# A nanobody against a DUF1992 domain-containing protein

The target, a DUF1992 domain-containing protein from Anaerolineae: MSWWQRLAEERIRQAQAEGAFDDLPVGVPLPEDDFPPGLPDEWRLAWKVLRNNDLVPSWLAKRRALQADVAAWREALNRATGQDLPRLRREMEALNRRIRDYNLEAPHPVWQLLPLRWP

The starting nanobody: QVQLQESGGGLVAAGGSLRLSCAASGNTYNVDAYGWYRQAPGKERELVASIAYAGFAKYADSVKGRFTISRDNAKNTVYLAMASLKPEDTAVYYCAAGETIEQYKVFTKEEEYDYWGQGTQVTVSS

Predicted starting complex, target first:
Amino acid sequence: MSWWQRLAEERIRQAQAEGAFDDLPVGVPLPEDDFPPGLPDEWRLAWKVLRNNDLVPSWLAKRRALQADVAAWREALNRATGQDLPRLRREMEALNRRIRDYNLEAPHPVWQLLPLRWP
Amino acid sequence: QVQLQESGGGLVAAGGSLRLSCAASGNTYNVDAYGWYRQAPGKERELVASIAYAGFAKYADSVKGRFTISRDNAKNTVYLAMASLKPEDTAVYYCAAGETIEQYKVFTKEEEYDYWGQGTQVTVSS
């Protein structure tokens, strides 16, 4: 077993010990197409191990929930009238706090999310 | 609220080069993904190249090695450098832009782009 395979297994074992998988949805596999092209190969191995065990890390689940909430906010902003704008601005600020907090948990900068900007 | 304006199209001989530009104006702060599409007469519009915020790019197989997409954030402009042009590259080229918070995401589907330019004609003569 190569050093990078051992490292990938250790990272999964550490995440399990830290409770990162405690909230994983039962039976939801990792998506195949989300692996960023700029990551080192040991991340590809770790991703494959998680996928082969049908696991979604806590940080990835949080990322996906946040992306869905951002998409809903954008749809609401597209339909908004002037009466809606102060609420949508406050919602954007709350989303940006969640993005900042998520970015502290992201395992690599390539998975960090960009903050929303008010148009 | 984002406007895209293509330029740089025209007539060029086969084997020649052209550089297309797409200037974005308006509320561009949340516009982080760009793409170039083209439509030849009687054909469906197809992706040519797209670029993510982090600079990762994807190309259609037919243009790989000949075309390069790039961006200049200070000018809010995206470019398509086209080299070794062939008559089959003749088309109207459209710039497209979309909103994303993902640094590496490259948009490949037309419905993912929120804004489109009016197009610029590229004609490659033999």
């Amino acid at each position: 077993m190569s050093w990078w395979q051992r490292l990938a297994e250790e990272r999964i074992r550490q995440a399990q010990a830290e409770g990162a998988f405690d909230d994983l949805p039962v039976g939801v596999p990792l998506p195949e197409d989300d692996f960023p092209p700029g990551l080192p190969d040991e991340w590809r191995l770790a991703w494959k191990v998680l996928r082969n065990n049908d696991l979604v890390p806590s940080w990835l689940a949080k990322r996906r929930a946040l992306q869905a909430d951002v998409a809903a906010w954008r749809e609401a902003l597209n339909r908004a009238t002037g009466q809606d704008l102060p609420r949508l601005r406050r919602e954007m600020e709350a989303l940006n706090r969640r993005i900042r907090d998520y970015n502290l948990e992201a395992p690599h900068p390539v998975w960090q999310l960009l903050p929303l900007r008010w148009p | 609220q984002v406007q895209l304006q293509e330029s740089g199209g025209g007539l060029v001989a086969a084997g020649g080069s052209l550089r297309l530009s797409c200037a974005a104006s308006g509320n561009t702060y949340n516009v982080d993904a760009y793409g170039w599409y083209r439509q030849a007469p009687g054909k469906e519009r197809e992706l040519v190249a797209s670029i993510a915020y982090a600079g990762f790019a994807k190309y259609a197989d037919s243009v790989k090695g000949r075309f390069t997409i790039s961006r200049d954030n200070a000018k809010n402009t995206v470019y398509l450098a086209m080299a070794s042009l062939k008559p089959e590259d003749t088309a109207v080229y459209y710039c497209a832009a979309g909103e994303t918070i993902e640094q590496y995401k490259v948009f490949t589907k037309e419905e993912e782009y929120d804004y489109w330019g009016q197009g610029t004609q590229v004609t490659v003569s033999s």

The site combined helical and loop surfaces of the target. Helices supplied the polar R63, Q67 and R74 and the nonpolar V70, P109, V110 and W111. Loops supplied P36 to L39 and the stretch from Q112 to P119, including L114 and R117. The nanobody approached with its three binding loops, CDR1, CDR2 and CDR3.

All structures and binding effects described here were computed, and none was measured. Residues are numbered sequentially along each chain, not by an antibody convention. Every substitution was in the binder, and each mutant was compared with the working design, the best one up to that point.

## D to S at position 32, Y to S at position 53

The interface after these substitutions was predicted to be less stable. Binder D32 in CDR1 and Y53 in CDR2 had both rested against target L114, and D32 had formed a salt bridge with target R117. Serine is small and uncharged, so it may have replaced neither role. The mutant had no reliable modelled placement, and the starting nanobody remained the working design.

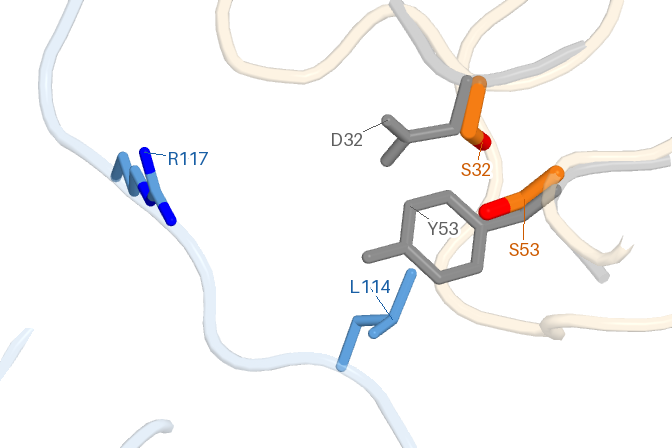
Binder D to S at 32 and Y to S at 53 near target L114 and R117, with old side chains gray, new ones orange and target residues blue. These views use one predicted model apiece and draw its polar contacts as dashes; only those that persist from model to model count as bonds in the text.

## Y to R at position 34, A to T at position 57, E to Q at position 102, Q to P at position 103

These changes probably impaired binding. Binder Y34 and A57 had made no consistent contact. In CDR3, E102 had paired with target R63 and hydrogen-bonded to Q67, while binder Q103 had hydrogen-bonded to the backbone of target P109 and leaned on L114. Glutamine lacks glutamate's charge and proline cannot donate a hydrogen bond, either of which might explain why no dependable complex emerged.

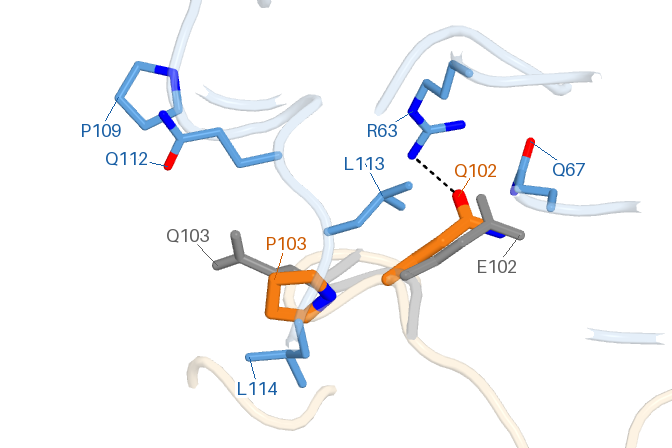
Binder E to Q at 102 and Q to P at 103, with target R63, Q67, P109 and L114.

## N to Q at position 30, D to W at position 32, Y to V at position 53, Q to G at position 103

This mutant was predicted to bind more weakly than the working design. Binder N30 had only grazed target L116 and R117, but D32, Y53 and Q103 had all touched target L114. Reshaping so much of that leucine's surroundings at once may have spoiled the fit, although the new contacts could not be established.

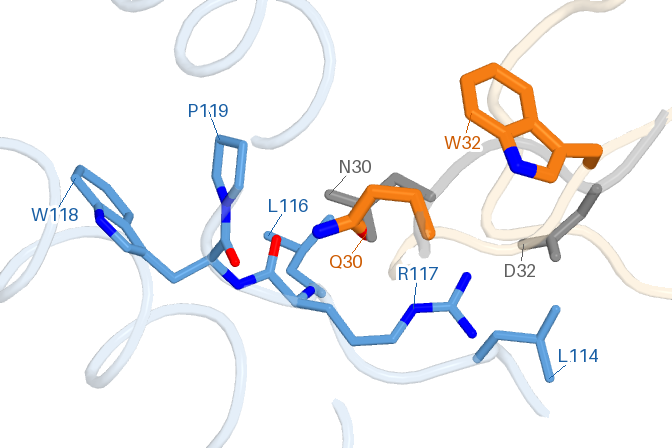
Binder N to Q at 30 and D to W at 32, overlaid on the earlier pose, with target L114, L116 and R117.

## N to V at position 27, N to Y at position 30, T to D at position 100, Y to F at position 104

The prediction for this set was poorer binding. Binder N27, N30 and T100 had been marginal, brushing target P119, the L116–R117 pair and R74, respectively. Binder Y104 had lain against target V110, a contact phenylalanine could in principle retain. The old contacts did not explain why this mutant's position became uncertain.

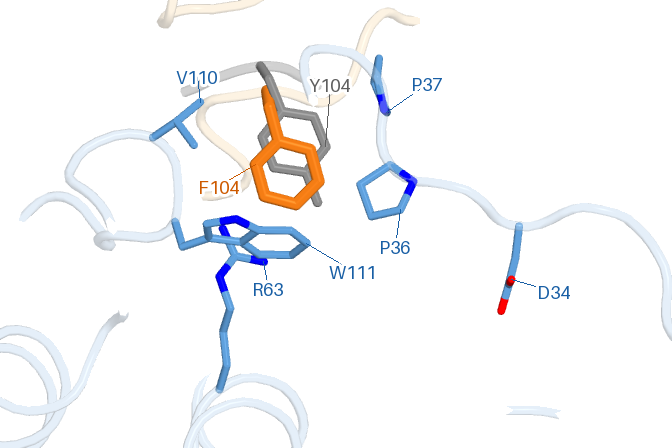
Binder Y to F at 104, with target P36, P37, V110 and W111.

## N to Y at position 30, E to W at position 99

With these substitutions, the predicted affinity fell. Binder E99 in CDR3 had lain along target R74 and formed a salt bridge with it, while binder N30 was peripheral. The change removed that charge pair and introduced two bulky rings, which may have been hard to accommodate. No trustworthy arrangement was found.

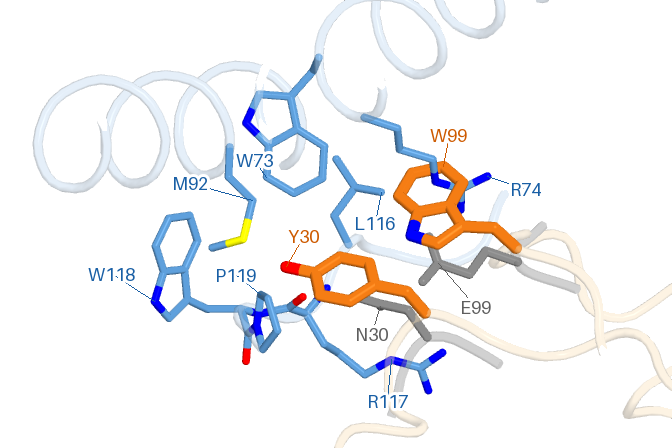
Binder N to Y at 30 and E to W at 99, overlaid on the earlier pose, with target R74, L116 and R117.

## D to M at position 32, Y to K at position 53, F to P at position 56, I to Y at position 101

Computed affinity turned out lower for this mutant, whose placement was unresolved. Binder I101 had nestled against target V70, L113 and L114, with a backbone-to-backbone hydrogen bond to L114. A larger tyrosine could have pushed those backbones apart. However, the mutant also replaced binder D32 and Y53 beside target L114, and binder F56 against target P37 and G38, so no single cause stood out.

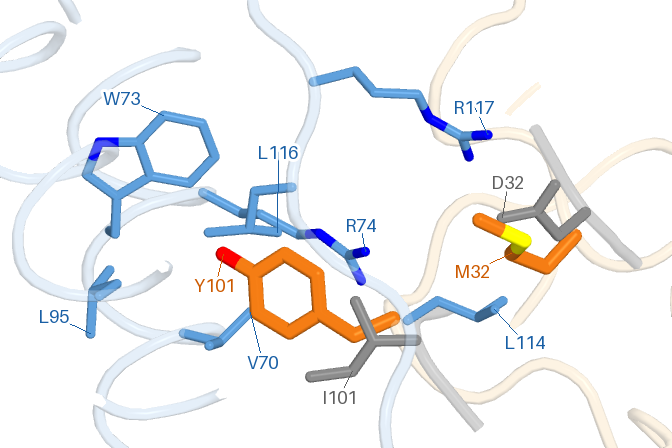
Binder I to Y at 101 and D to M at 32, overlaid on the earlier pose, with target V70, L114 and R117.

## D to S at position 32, E to Q at position 102

The modelled interface after this pair was plausibly less stable, and its geometry was uncertain. Binder D32 and E102 had been the acidic partners of target R117 and R63. Serine and glutamine can form hydrogen bonds but cannot balance an arginine's charge, which suggested a loss of electrostatic attraction at one site or both.

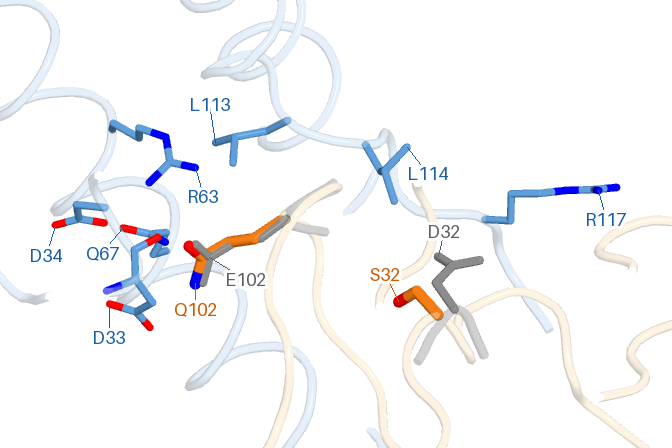
Binder E to Q at 102 and D to S at 32, with target R63, Q67 and R117.

## N to L at position 27, Y to R at position 104

These substitutions probably weakened binding, and the mutant could not be placed with confidence. Binder N27 had scarcely reached target P119. At binder position 104, arginine replaced a ring that had covered target V110, and its positive charge may have been unwelcome near target R63.

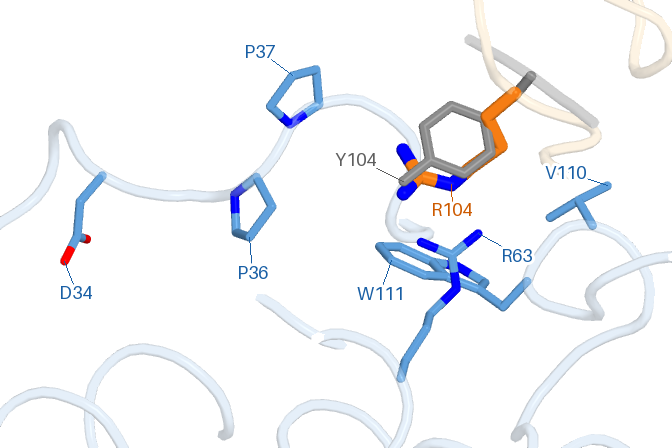
Binder Y to R at 104, with target R63, V110 and W111.

## T to S at position 100, Y to F at position 104

This binder was expected to bind more weakly than the working design. Both changes were conservative: binder T100, at the fringe of target R74, lost a methyl group, and binder Y104, against target V110, lost a hydroxyl. The contacts offered no clear reason for the absence of a well-defined complex.

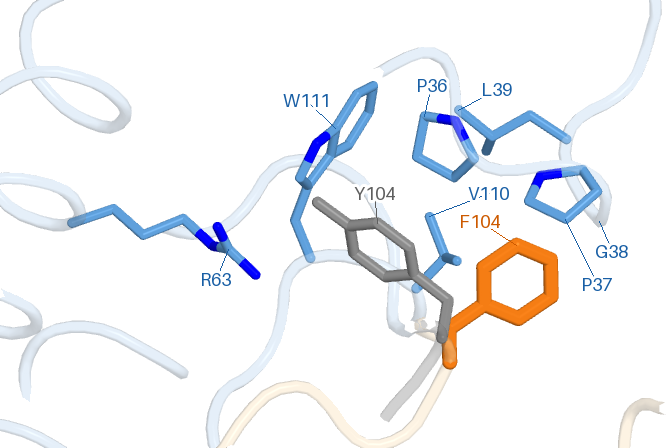
Binder Y to F at 104, with target P36 to L39, V110 and W111.

## N to V at position 27, I to Y at position 101, E to N at position 102, Y to D at position 104

The computed result was poorer binding, with no settled placement. Besides the peripheral binder N27, this mutant altered the CDR3 side chains facing target V70 and L113 (I101), R63 and Q67 (E102), and V110 (Y104). Crowding at 101 and the lost charge at 102 were plausible causes, though neither was isolated.

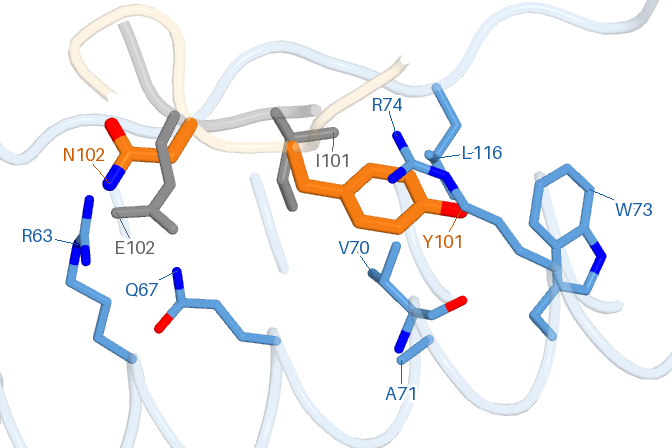
Binder I to Y at 101 and E to N at 102, overlaid on the earlier pose, with target R63, Q67 and V70.

## D to Y at position 32, Y to D at position 104

With this pair, the predicted affinity stayed about where it was. Binder Y32 kept neither the salt bridge to target R117 nor the contact with L114. Binder D104 gave up target V110 but formed a salt bridge with R63. Meanwhile binder V31 moved against target L114, and binder F56 against V110. Gains and losses apparently balanced, and the starting nanobody remained the working design.

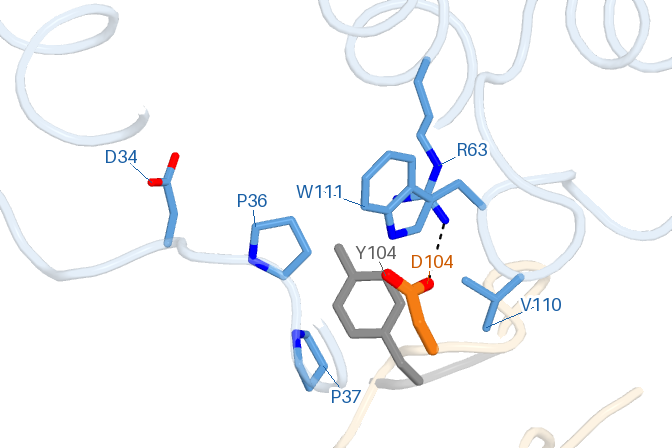
Binder Y to D at 104, with target R63, V110 and W111.

## Y to Q at position 29, N to D at position 30

Predicted affinity came out lower after these CDR1 changes. Binder Y29 had lain against target R117, and glutamine offers less flat surface to an arginine than an aromatic ring does. An aspartate at binder position 30 might have attracted R117, but no convincing complex formed.

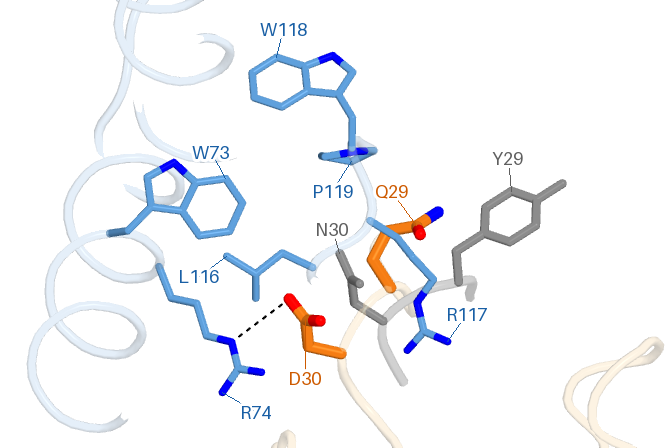
Binder N to D at 30 and Y to Q at 29, with target L116, R117 and P119.

## N to R at position 30, Q to T at position 103

The interface after these substitutions was predicted to be more stable. Binder R30 reached target L114, which N30 had not, despite bringing a like charge near target R117. Binder T103 stayed against L114 and exchanged glutamine's hydrogen bond to the target P109 backbone for bonds to the backbone of V110 and Q112. A short hydroxyl-bearing side chain may suit this exposed backbone.

Binder Y29 also gained contact with target W73 and R74 and a backbone hydrogen bond with R117, while binder I101 lost its packing against target L114. Neither substitution could be credited alone, and both were carried into the new working design.

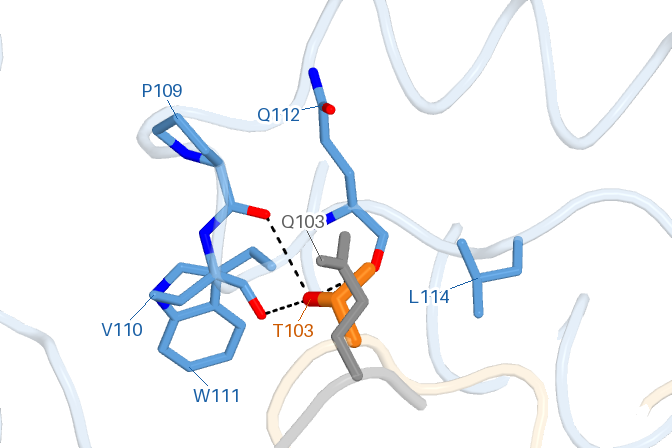
Binder Q to T at 103, with target P109, V110, Q112 and L114.

## Y to R at position 29, Y to D at position 53

These changes probably impaired binding severely, leaving no reliable placement. Binder Y29 now lay against target W73, R74 and P119 and hydrogen-bonded to R74, so an arginine there risked repulsion. Aspartate at binder position 53 would have put a charge beside the nonpolar target L114.

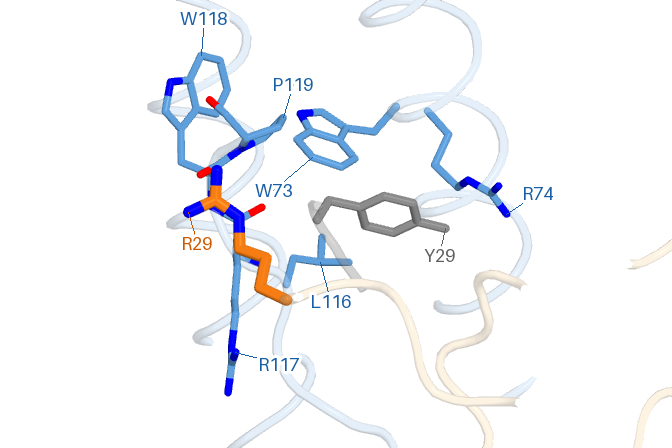
Binder Y to R at 29, overlaid on the earlier pose, with target W73, R74, R117 and P119.

## Y to G at position 29, D to E at position 32, Y to F at position 53, F to M at position 56

This mutant was predicted to bind far more weakly than the working design, and its position was uncertain. Glycine removed the whole binder Y29 side chain from target W73, R74 and P119, perhaps the most disruptive change. The milder ones affected binder D32 and Y53 at target L114, and binder F56, by then at target V110.

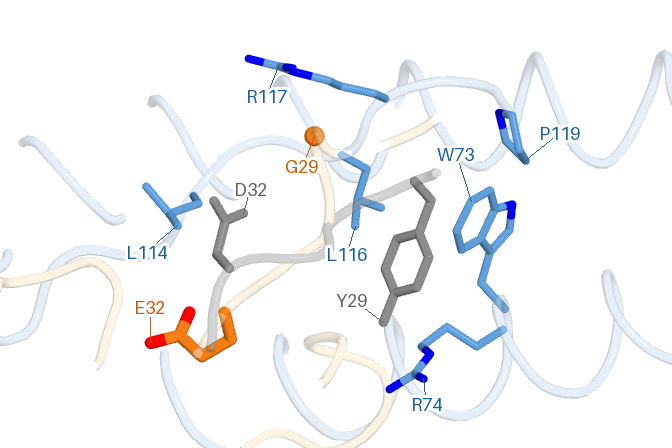
Binder Y to G at 29 and D to E at 32, overlaid on the earlier pose, with target W73, R74 and L114.

## Y to V at position 53, E to R at position 99, I to T at position 101, E to S at position 102

The prediction here was much poorer binding, without a dependable complex. Binder R99 would have faced target R74 with a like charge, and binder S102 could not keep the salt bridge to target R63. Binder T101 offered less nonpolar surface to target V70 and L113, while binder V53 reduced the bulk beside target L114. Any of these could have contributed.

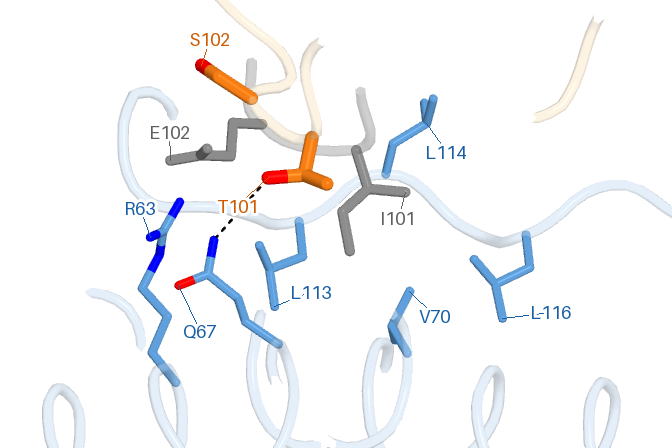
Binder I to T at 101 and E to S at 102, with target R63, Q67, V70 and L113.

## D to Y at position 32, Y to A at position 53, A to N at position 54, E to F at position 99

With these substitutions, the predicted affinity rose. Binder F99 gave up the salt bridge with target R74 but still lay along that side chain and also reached V70 and L116, a largely nonpolar patch that plausibly suited its ring. Binder A53 kept contact with target L114, binder Y32 left L114 and only skimmed R74, and binder position 54 still had no lasting contact.

The nanobody shifted on the target. Binder T28 met target R117 and P119, and binder Y104 reached target G38, while binder Y29 lost its packing on target W73 and R74 and its backbone bond to R117. The gain could not be assigned to one substitution, and all four were kept.

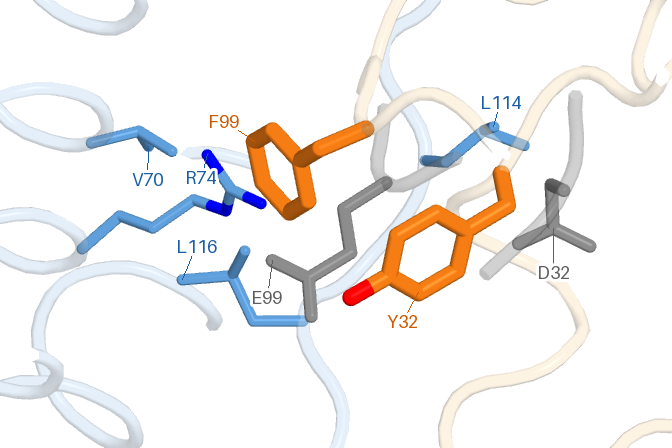
Binder E to F at 99 and D to Y at 32, with target V70, R74, L114 and L116.

## The resulting design

The best design overall carried R30, Y32, A53, N54, F99 and T103: QVQLQESGGGLVAAGGSLRLSCAASGNTYRVYAYGWYRQAPGKERELVASIAANGFAKYADSVKGRFTISRDNAKNTVYLAMASLKPEDTAVYYCAAGFTIETYKVFTKEEEYDYWGQGTQVTVSS

It was predicted to bind far better than the starting nanobody, although confidence in its modelled interface was only moderate.

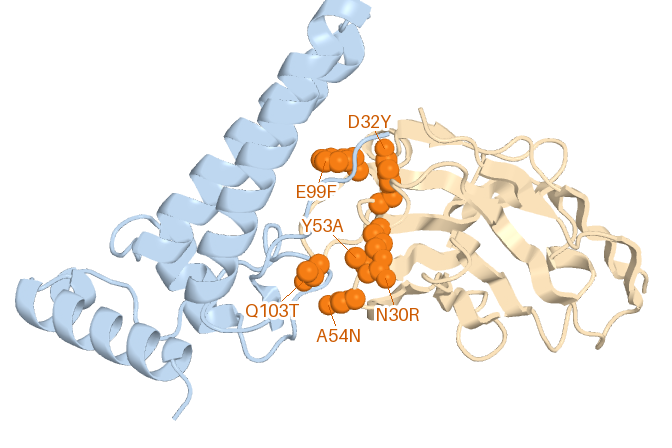
The whole final complex, with the target pale blue, the binder pale orange and side chains that differ from the start as orange spheres.

## What the target wanted from a binder

The predictions favored an interface carried mainly by CDR3. Binder F99 and I101 supplied nonpolar surface around target V70, with I101 also pairing its backbone with target L114. Acidic binder E102 met target R63, and binder D114 formed a salt bridge with target R74. The small polar binder T103 bonded to the target V110 backbone, and aromatic binder Y104 spanned target P36, G38, L39, V110 and W111.

Around this core, binder A53 touched target L114, binder F56 and V106 lay against target G38 and P37, and binder N27 and T28 engaged target R117 to P119. The original salt bridges from binder positions 32 and 99 proved dispensable in suitable combinations.

The predictions argued against replacing binder I101 or neutralizing E102, since every such mutant fared worse. So did every mutant replacing binder Y29, although its contacts changed with the pose. Arginine at binder positions 29, 99 or 104, near the target's own arginines, also looked unfavorable, though R30 was tolerated beside target R117. Because substitutions always came in groups, these preferences remained inferences about combinations.